The target is the protein GrpE from Planctomycetota, possibly a single domain of it; GrpE proteins are nucleotide exchange factors for Hsp70 chaperones.

Every structure here, and every stated effect on binding, comes from a structure prediction model and not from a laboratory test.

Target sequence: MAVNQPGQSDFTGGGSESPDVKNAPDAEVSPTIDMVQVLTSERDDLKDQLLRTRAEMDNIRKRLNRERDEERRYAALPVVRELLPAFDNLQRAVDAGQRDHNADVLLQGVQMVLKQLDDVLSRLNVKTIPSVGLAFDPNVHEALQQVPTAEHPPMTVLQELERGFQIHERVIRPSKVIVAAAPQEK

The binder is a 93-residue miniprotein that meets the target through two long helices.

Starting binder sequence: GIEKKLVKALVKLFKAFYMSLKWLVIAIAERIEKRIEEAEESGDPRAYLDVEFEIIEGKAEALELIAEFIRDLKKFLELLKKAKEEEKKKKKS

This is the structural model for those sequences.
């Protein structure tokens, strides 16, 4: 099979297909020129298609990069957005408290806002750091005081003074605790 | 009386928190943008790990500010409860 392949089936022979390689009007030359022209056109079409596809891919890449950078730059906004209902309710509680001079209305409003804020933390996968009854862990607890006692092993967390929080494996704030110390003799 | 002072204190607390959060969000966005620019200039895809760490740090800072505000609101709630009990005692006398 030589490069000079023709057309339709073995096309050199082409002029008409096989036996036509014989002495027709330079059948070898004619089928060879037609094949080169067809292959050149197909090559040029594929080159144009490749160039258009590369341009399309580049445009898509640039758009995705801009969208990703925008999301990264404003990654804190989803946290703020979760807070907006609590801000609205806090403003309403303030307005009602000013208008009515009513401590019960203000109390109820503040309690509602606190629940909303706790719900926001829960939705953002903020976990509380457990403490009371556990062994003191300096990675997640901060001991503010030690209390001598015989009722618990030393370094047992007796009381939680302030709730700690973590997001996934990062400690945002340790639980602040009181821990057991060895009993005093006297 | 005391209820006016408590409403004023709540407004002051809310405004302070709102301003702190606003400044924090702006600062986080600026820090992340700077890290993105540094990562693009480096040409090293691994530099985007620094961008991701900055995002995590910024979110942690925002959550810490929220936790602090929750603590301040709980303190305010206790003051409000005390003021309410004092008014009940005055009405009984």
């Amino acid at each position: 099979m030589a490069v000079n392949q023709p057309g339709q089936s073995d096309f050199t022979g082409g002029g008409s297909e096989s036996p036509d390689v014989k002495n027709a009007p330079d059948a070898e030359v004619s089928p060879t020129i037609d094949m080169v022209q067809v292959l050149t056109s197909e090559r040029d079409d594929l080159k144009d298609q490749l160039l258009r596809t590369r341009a399309e891919m580049d445009n898509i890449r640039k758009r995705l990069n801009r969208e990703r950078d925008e999301e990264r730059r404003y990654a804190a906004l989803p946290v703020v957005r979760e807070l907006l209902p609590a801000f609205d309710n806090l403003q309403r509680a303030v307005d009602a408290g000013q208008r009515d001079h009513n401590a019960d209305v203000l109390l109820q409003g503040v309690q509602m806002v606190l629940k909303q804020l706790d719900d926001v933390l829960s939705r953002l996968n903020v976990k509380t750091i457990p403490s009371v009854g556990l062994a003191f862990d300096p990675n997640v607890h901060e001991a503010l005081q030690q209390v001598p006692t015989a009722e618990h092993p030393p370094m047992t967390v007796l009381q939680e003074l302030e709730r700690g929080f973590q997001i996934h494996e990062r400690v945002i704030r340790p639980s602040k605790v009181i821990v057991a110390a060895a009993p005093q003799e006297k | 009386g005391i209820e006016k002072k408590l409403v004023k204190a709540l407004v002051k607390l809310f405004k302070a928190f709102y301003m702190s959060l606003k400044w924090l969000v702006i600062a986080i966005a600026e820090r992340i943008e700077k890290r993105i620019e540094e990562a693009e200039e480096s040409g090293d895809p691994r530099a985007y790990l620094d961008v991701e760490f900055e995002i995590i740090e910024g979110k942690a800072e925002a959550l810490e500010l929220i936790a602090e505000f929750i603590r301040d609101l709980k303190k305010f709630l206790e003051l409000l409860k005390k003021a309410k009990e004092e008014e009940k005692k005055k009405k009984k006398s």

The site on the target is mostly helical. Leu83, Phe87, Leu90 and Val94 line one helix, and Leu106, Leu107, Val110, Leu114, Leu117 and Leu121 line another, so the middle is strongly apolar. Charge gathers around it: Asp69, Arg72 and Arg73 at one end, Asp104 at the other, and Glu162, Arg170 and Arg173 on neighbouring strands. In the starting model, the binder's Phe14, Phe17, Phe69 and Phe76 cover apolar ground, while Glu33 and Glu52 pair with target arginines.

Each mutant below is compared with the parent sequence, meaning the best design so far.

## Mutant 1: F69G, R71I and K74R

Introducing F69G, R71I and K74R into the binder is predicted to decrease its affinity for the target, and the parent sequence stays as it is. All three positions lie on the binder's second helix. Phe69 rests against the target's Leu90 and Leu117, and Gly69 has no steady contact. Arg71 forms a salt bridge with Glu162, whereas Ile71 has only marginal contact with Arg163 and Arg173. Arg74 keeps the contact of Lys74 with Leu114 and gains a salt bridge with Asp118, though it also nears the like-charged Arg163. Losing an aromatic side chain from an apolar patch may explain the drop, but the three replacements are not separated.

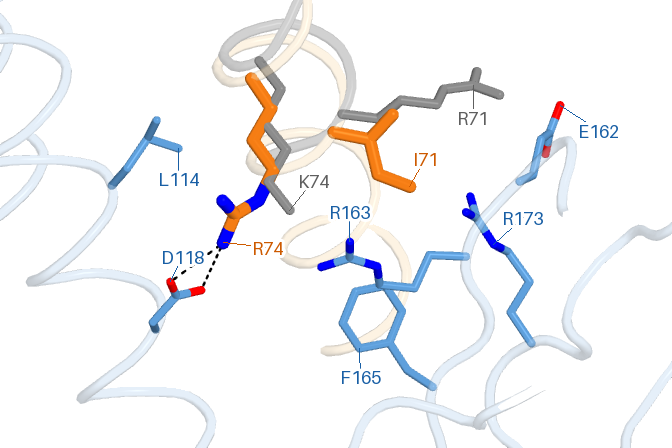
Close-up of R71I and K74R with target residues Leu114, Asp118, Glu162, Arg163, Phe165 and Arg173; the old side chains are gray, the new ones orange and the target's residues blue. In every panel, a dashed line is a polar contact in that particular model; the discussion ignores those that don't recur across predictions.

## Mutant 2: L77A

Carrying L77A, the binder is probably stronger than the parent sequence, as the model ranks it, and it becomes the new parent. Leu77, on the second helix, lies against the target's Leu107, Val110 and Gln111. Ala77 keeps only slight contact with Leu107 and Val110. The smaller side chain makes less contact, so the contacts do not explain the predicted gain.

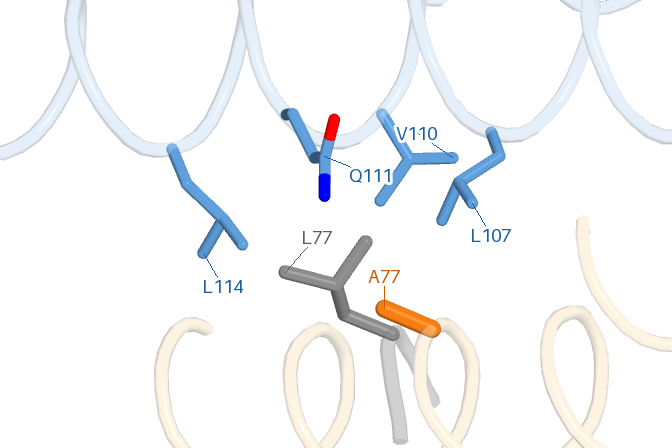
Close-up of L77A with target residues Leu107, Val110, Gln111 and Leu114.

## Mutant 3: F14H

Here is what F14H does to this binder: in the prediction, it keeps affinity about the same, and the replacement is not carried forward. Phe14, on the first helix, sits on the target's Phe87 and Leu90, and His14 holds the same two residues. Elsewhere, the binder's Lys84 gains contact with Ala103 while Glu57 loses its salt bridge with Arg170. Histidine is also aromatic, which may be why it can stand in here.

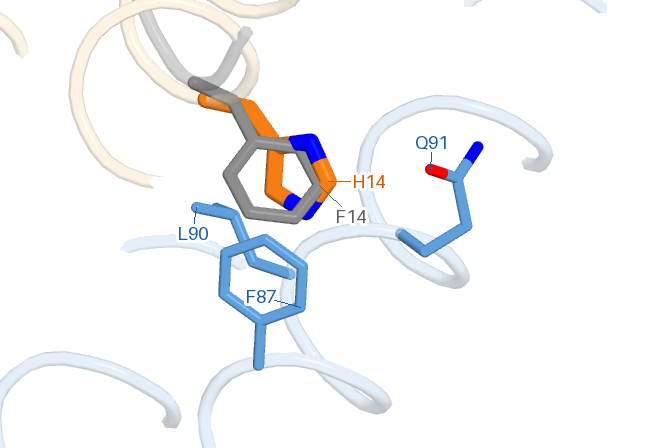
Close-up of F14H with target residues Phe87, Leu90 and Gln91.

## Mutant 4: I32V

Predicted affinity class for I32V: essentially unaltered. The parent sequence is kept. Ile32 lies on the first helix against the target's Arg72 and Arg73, and Val32 touches both as well. The two side chains are similar in character and differ little in size, which probably accounts for the even result.

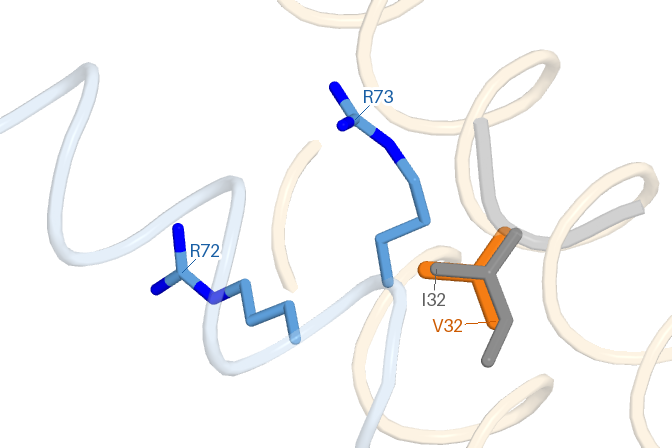
Close-up of I32V with target residues Arg72 and Arg73.

## Mutant 5: A62L

Adding A62L to the binder should make binding tighter, according to the model, and this mutant becomes the parent sequence. Ala62, on the second helix, has only slight contact with the target's Val79. Leu62 settles against both Ala76 and Val79. Around it, Leu21 exchanges Val80 for Leu83, Ile66 gains Leu121 and Ile28 loses Ala76. The likely reason is that a larger apolar side chain covers more of an apolar surface.

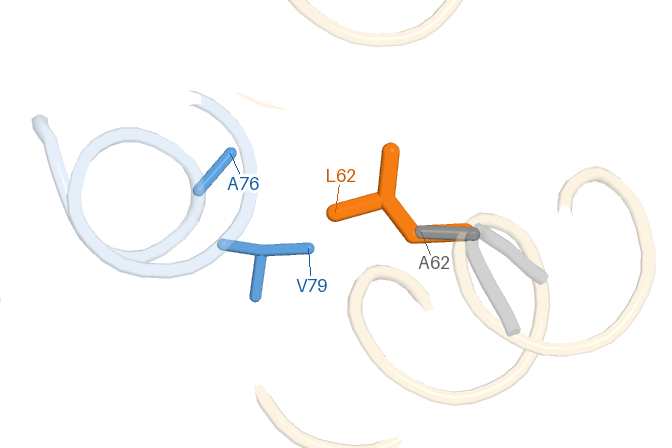
Close-up of A62L with target residues Ala76 and Val79.

## Mutant 6: V7I

Carrying V7I, the binder is expected to attach to the target with about equal firmness, so the parent sequence stands. Val7, near the start of the first helix, contacts the target's Gly97 and Gln98, and Ile7 does the same. Three contacts vanish elsewhere: Leu10 with Val110, Ile70 with Leu114, and Leu73 with Val110. The extra carbon seems to find no new partner.

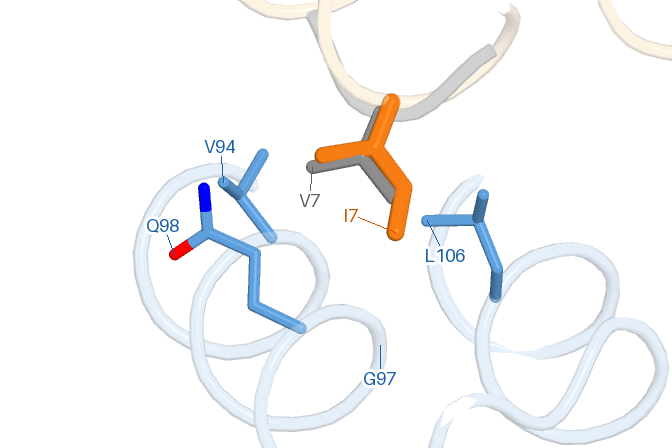
Close-up of V7I with target residues Val94, Gly97, Gln98 and Leu106.

## Mutant 7: F76I

Introducing F76I into the binder is predicted to leave its affinity for the target about unchanged, and the replacement is dropped. Phe76, on the second helix, reaches the target's Leu106 and Val110, while Ile76 has no steady contact. Val7 also loses Gly97, Leu10 loses Val110 and Ile66 loses Leu121. With so much contact gone, a drop might be expected, and the contacts do not explain why none is predicted.

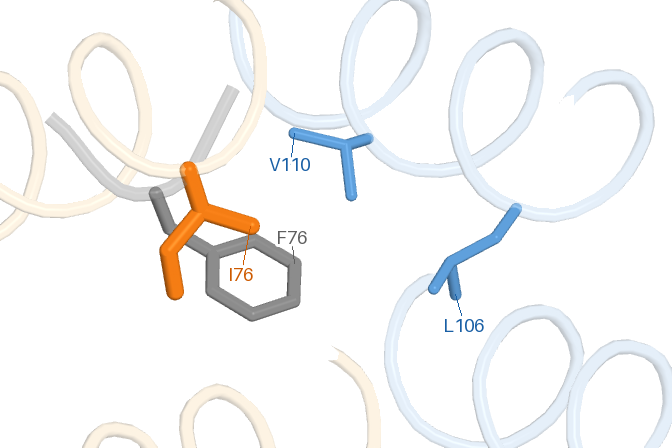
Close-up of F76I with target residues Leu106 and Val110.

## Mutant 8: I36L, F53E and I56A

Carrying I36L, F53E and I56A, the binder is probably little different from the parent sequence in predicted strength, and the parent is retained. Ile36, late in the first helix, touches the target's Asp69, and Leu36 adds Arg72 and Arg73. On the second helix, Phe53 and Ile56 have no steady contact in the parent. Glu53 forms a salt bridge with Arg170, and Ala56 grazes the same arginine. The added contacts bring no predicted gain, and the mutant cannot show whether the three effects offset one another.

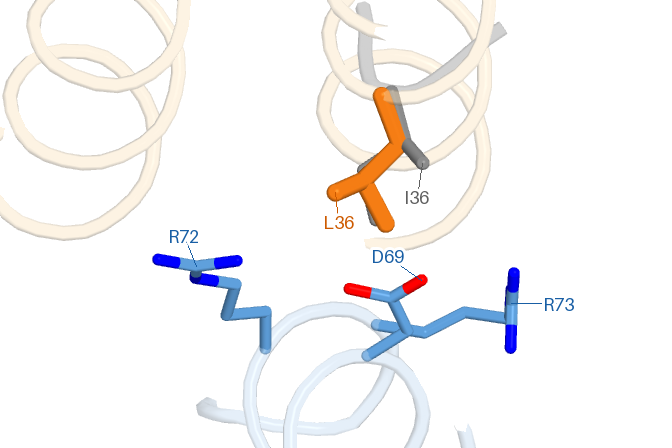
Close-up of I36L with target residues Asp69, Arg72 and Arg73.

## Mutant 9: E64W, K74Q and K81M

Here is what E64W, K74Q and K81M do to this binder together: they keep its predicted affinity about level, and none is carried forward. All three lie on the second helix. Glu64 has no steady contact, whereas Trp64 lies against the target's Arg173. Gln74 keeps the contact of Lys74 with Leu114, and Met81 keeps that of Lys81 with Leu107. Neither lysine has a salt bridge to lose, which may be why uncharged side chains are tolerated in this combination.

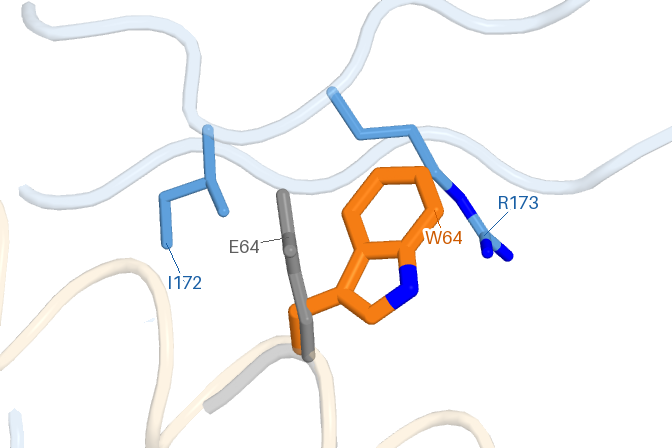
Close-up of E64W with target residues Ile172 and Arg173.

## Mutant 10: Y18H

Predicted affinity class for Y18H: about unaltered. The parent sequence remains. Tyr18, on the first helix, has only a light contact with the target's Phe87, and His18 has the same. Leu73 loses Val110 elsewhere. A side chain that contributes so little contact probably has little to lose.

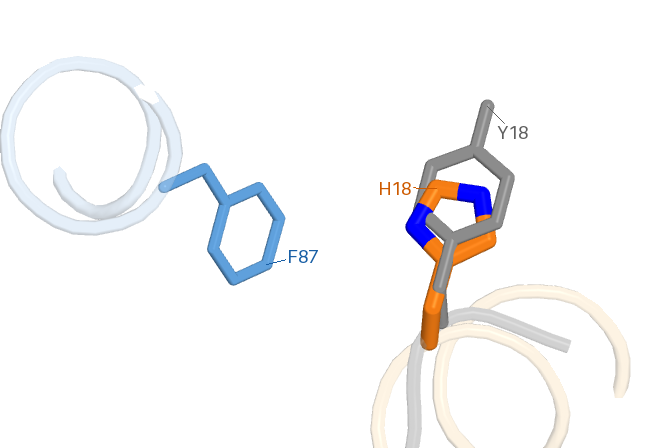
Close-up of Y18H with target residue Phe87.

## Mutant 11: R71E

Adding R71E to the binder should make binding no different to any clear degree, by the model's estimate, and the parent sequence stays. In this parent, Arg71 on the second helix has no steady contact, its earlier salt bridge with Glu162 being absent. Glu71 comes only marginally near the target's Arg163. The reversed charge forms no firm pairing, which fits the flat result.

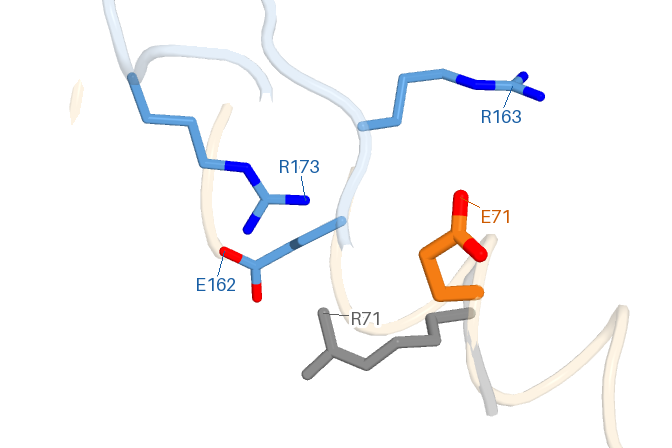
Close-up of R71E with target residues Glu162, Arg163 and Arg173.

## Mutant 12: I36L, A60V and L62A

Carrying I36L, A60V and L62A, the binder is predicted to attach to the target less firmly, and the parent sequence is kept. Leu36 holds Asp69 and adds Arg72. Val60, on the second helix, gains Arg170 and Ile172, where Ala60 has only slight contact with Ile172. Ala62 reverses the earlier A62L, giving up Ala76 and keeping a faint contact with Val79. Elsewhere, Leu21 trades Leu83 for Val80, Ala29 gains Tyr74, Val25 loses Ala76 and Leu73 loses Val110. The lost apolar bulk at position 62 is a plausible cause, though the mutant does not isolate it.

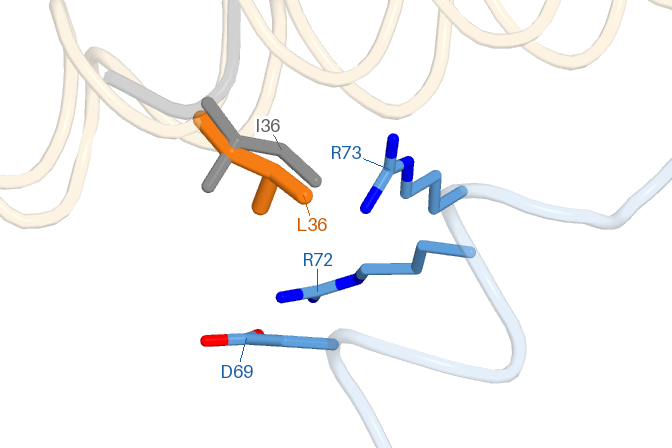
Close-up of I36L with target residues Asp69, Arg72 and Arg73.

## Mutant 13: A29H, A67I and K84A

Introducing A29H, A67I and K84A into the binder is predicted to increase its affinity for the target, and all three pass into the new parent sequence. Ala29, on the first helix, only brushes the target's Arg73. The side chain of His29 hydrogen-bonds to the backbone of Arg73 and also contacts Tyr74. On the second helix, Ala67 touches Phe165, and Ile67 adds Leu121 and Ile172. Lys84 has a salt bridge with Asp104, which Ala84 gives up for contact with Ala103. Elsewhere, Ile36 gains Arg73, Leu80 gains Val110 and Leu73 loses Val110. The new contacts at 29 and 67 may outweigh the lost salt bridge, but credit cannot be divided.

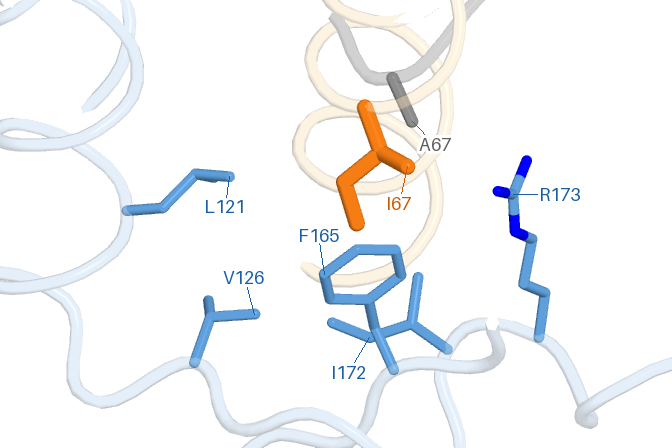
Close-up of A67I with target residues Leu121, Val126, Phe165, Ile172 and Arg173.

## Mutant 14: L80I

Carrying L80I, the binder is probably no different in any clear way from the parent sequence, on the model's ranking, and the parent stands. Leu80, on the second helix, meets the target's Leu106, Leu107 and Val110. Ile80 keeps the two leucines and exchanges Val110 for Ala103. Val7 gains Leu106 and Lys59 gains Ala75, while Leu10 loses Leu106 and Phe76 loses both Leu106 and Val110. The two side chains are equally apolar and alike in size, which may be why the ranking holds.

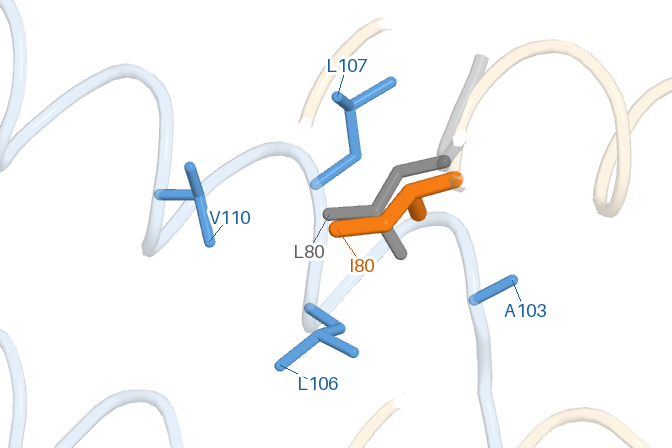
Close-up of L80I with target residues Ala103, Leu106, Leu107 and Val110.

## Mutant 15: I36L

Here is what I36L does to this binder on its own: in the prediction, it keeps affinity about unchanged, and Ile36 stays. In this parent, Ile36 already contacts the target's Asp69, Arg72 and Arg73, and Leu36 contacts the same three. Swapping one apolar side chain for another of equal size probably changes little here.

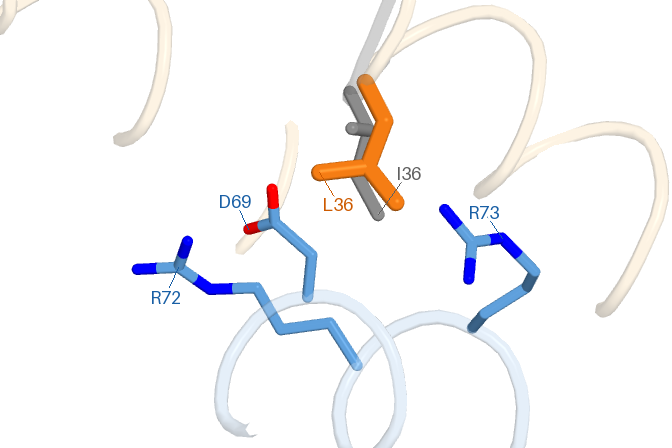
Close-up of I36L, made alone, with target residues Asp69, Arg72 and Arg73.

## Mutant 16: F17K, V51A and I67D

Predicted affinity class for F17K, V51A and I67D: severely compromised. The parent sequence is kept. Lys17 loses the contact of Phe17 with the target's Phe87, and Ala51 loses that of Val51 with Arg72. Asp67 forms salt bridges with Arg163 and Arg173 and keeps Phe165, but gives up Leu121 and Ile172. The whole binder shifts: Val11 gains Gln98 and Tyr18 gains Leu90 and a hydrogen bond to Gln91, while Glu3 loses His101 and Val7 loses Gly97 and Gln98. Placing charge where apolar side chains sat is a likely cause, though the share of each replacement is unknown.

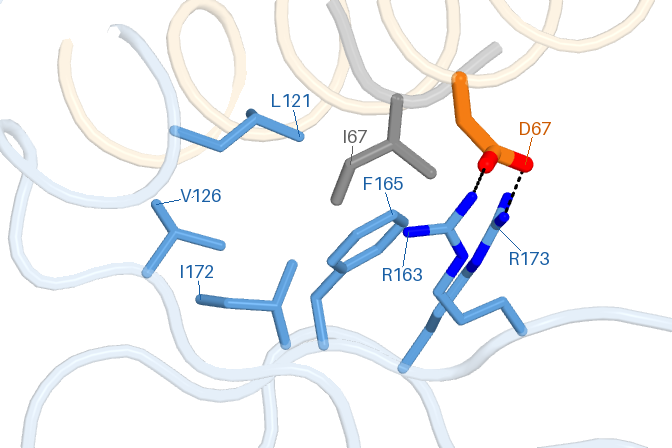
Close-up of I67D with target residues Leu121, Val126, Arg163, Phe165, Ile172 and Arg173.

## Mutant 17: K88L

Adding K88L to the binder should make binding much weaker, in the model's estimate, and the replacement is rejected. Lys88, near the end of the binder, has only a faint contact with the target's Asp104. With Leu88, the model no longer settles on a placement it can trust, so there are no reliable new contacts to compare. So slight a contact does not explain so large a predicted loss.

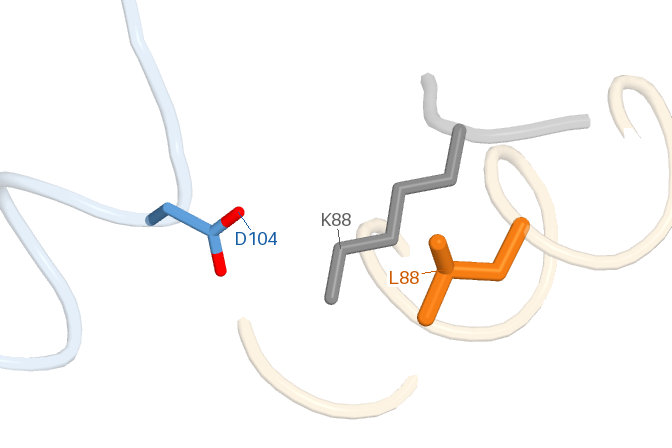
Close-up of K88L, laid onto the earlier design's pose, with target residue Asp104.

## What this target wants from a binder

The best design overall is the parent sequence left after mutant 13, which carries L77A, A62L, A29H, A67I and K84A. It is predicted to bind far more strongly than the starting design.

Final binder sequence: GIEKKLVKALVKLFKAFYMSLKWLVIAIHERIEKRIEEAEESGDPRAYLDVEFEIIEGKAELLELIIEFIRDLKKFAELLKKAAEEEKKKKKS

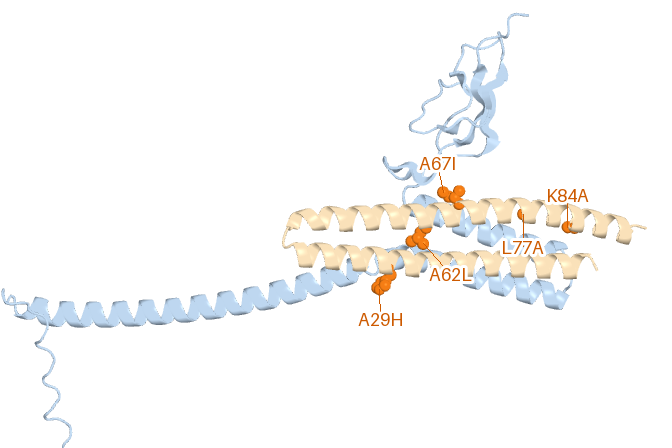
The whole final complex, with the target pale blue, the binder pale orange and the side chains that differ from the start shown as orange spheres.

The predictions favor a binder that keeps the middle of the interface apolar. Position 62 gives the clearest case: leucine against the target's Ala76 and Val79 outranks alanine when tested alone. Isoleucine at 67, beside Leu121, Phe165 and Ile172, belongs to a favorable combination, and aspartate there belongs to a very unfavorable one. Phe17 and Phe69 are also best left in place, although their replacements are tested only alongside others.

Bulk is not always an advantage. Alanine outranks leucine at 77, despite touching less. Several positions accept close relatives with little predicted change: valine or isoleucine at 7 and 32, and leucine or isoleucine at 36 and 80. Position 14 takes histidine for phenylalanine, and 76 takes isoleucine even though its contacts disappear.

At the charged edges, Glu33 and Glu52 suit the target's Arg72 and Arg73, though neither is varied. A histidine at 29 that hydrogen-bonds to the backbone of Arg73 appears in a favorable combination. Not every salt bridge is essential: the one from Lys84 to Asp104 is lost within that same combination, and Arg71 can become glutamate without clear cost when it has no steady partner.

The predictions advise against putting charge into the apolar middle, stripping bulk from position 62, or replacing Lys88 with leucine. That last warning rests on a large predicted loss whose cause remains unexplained.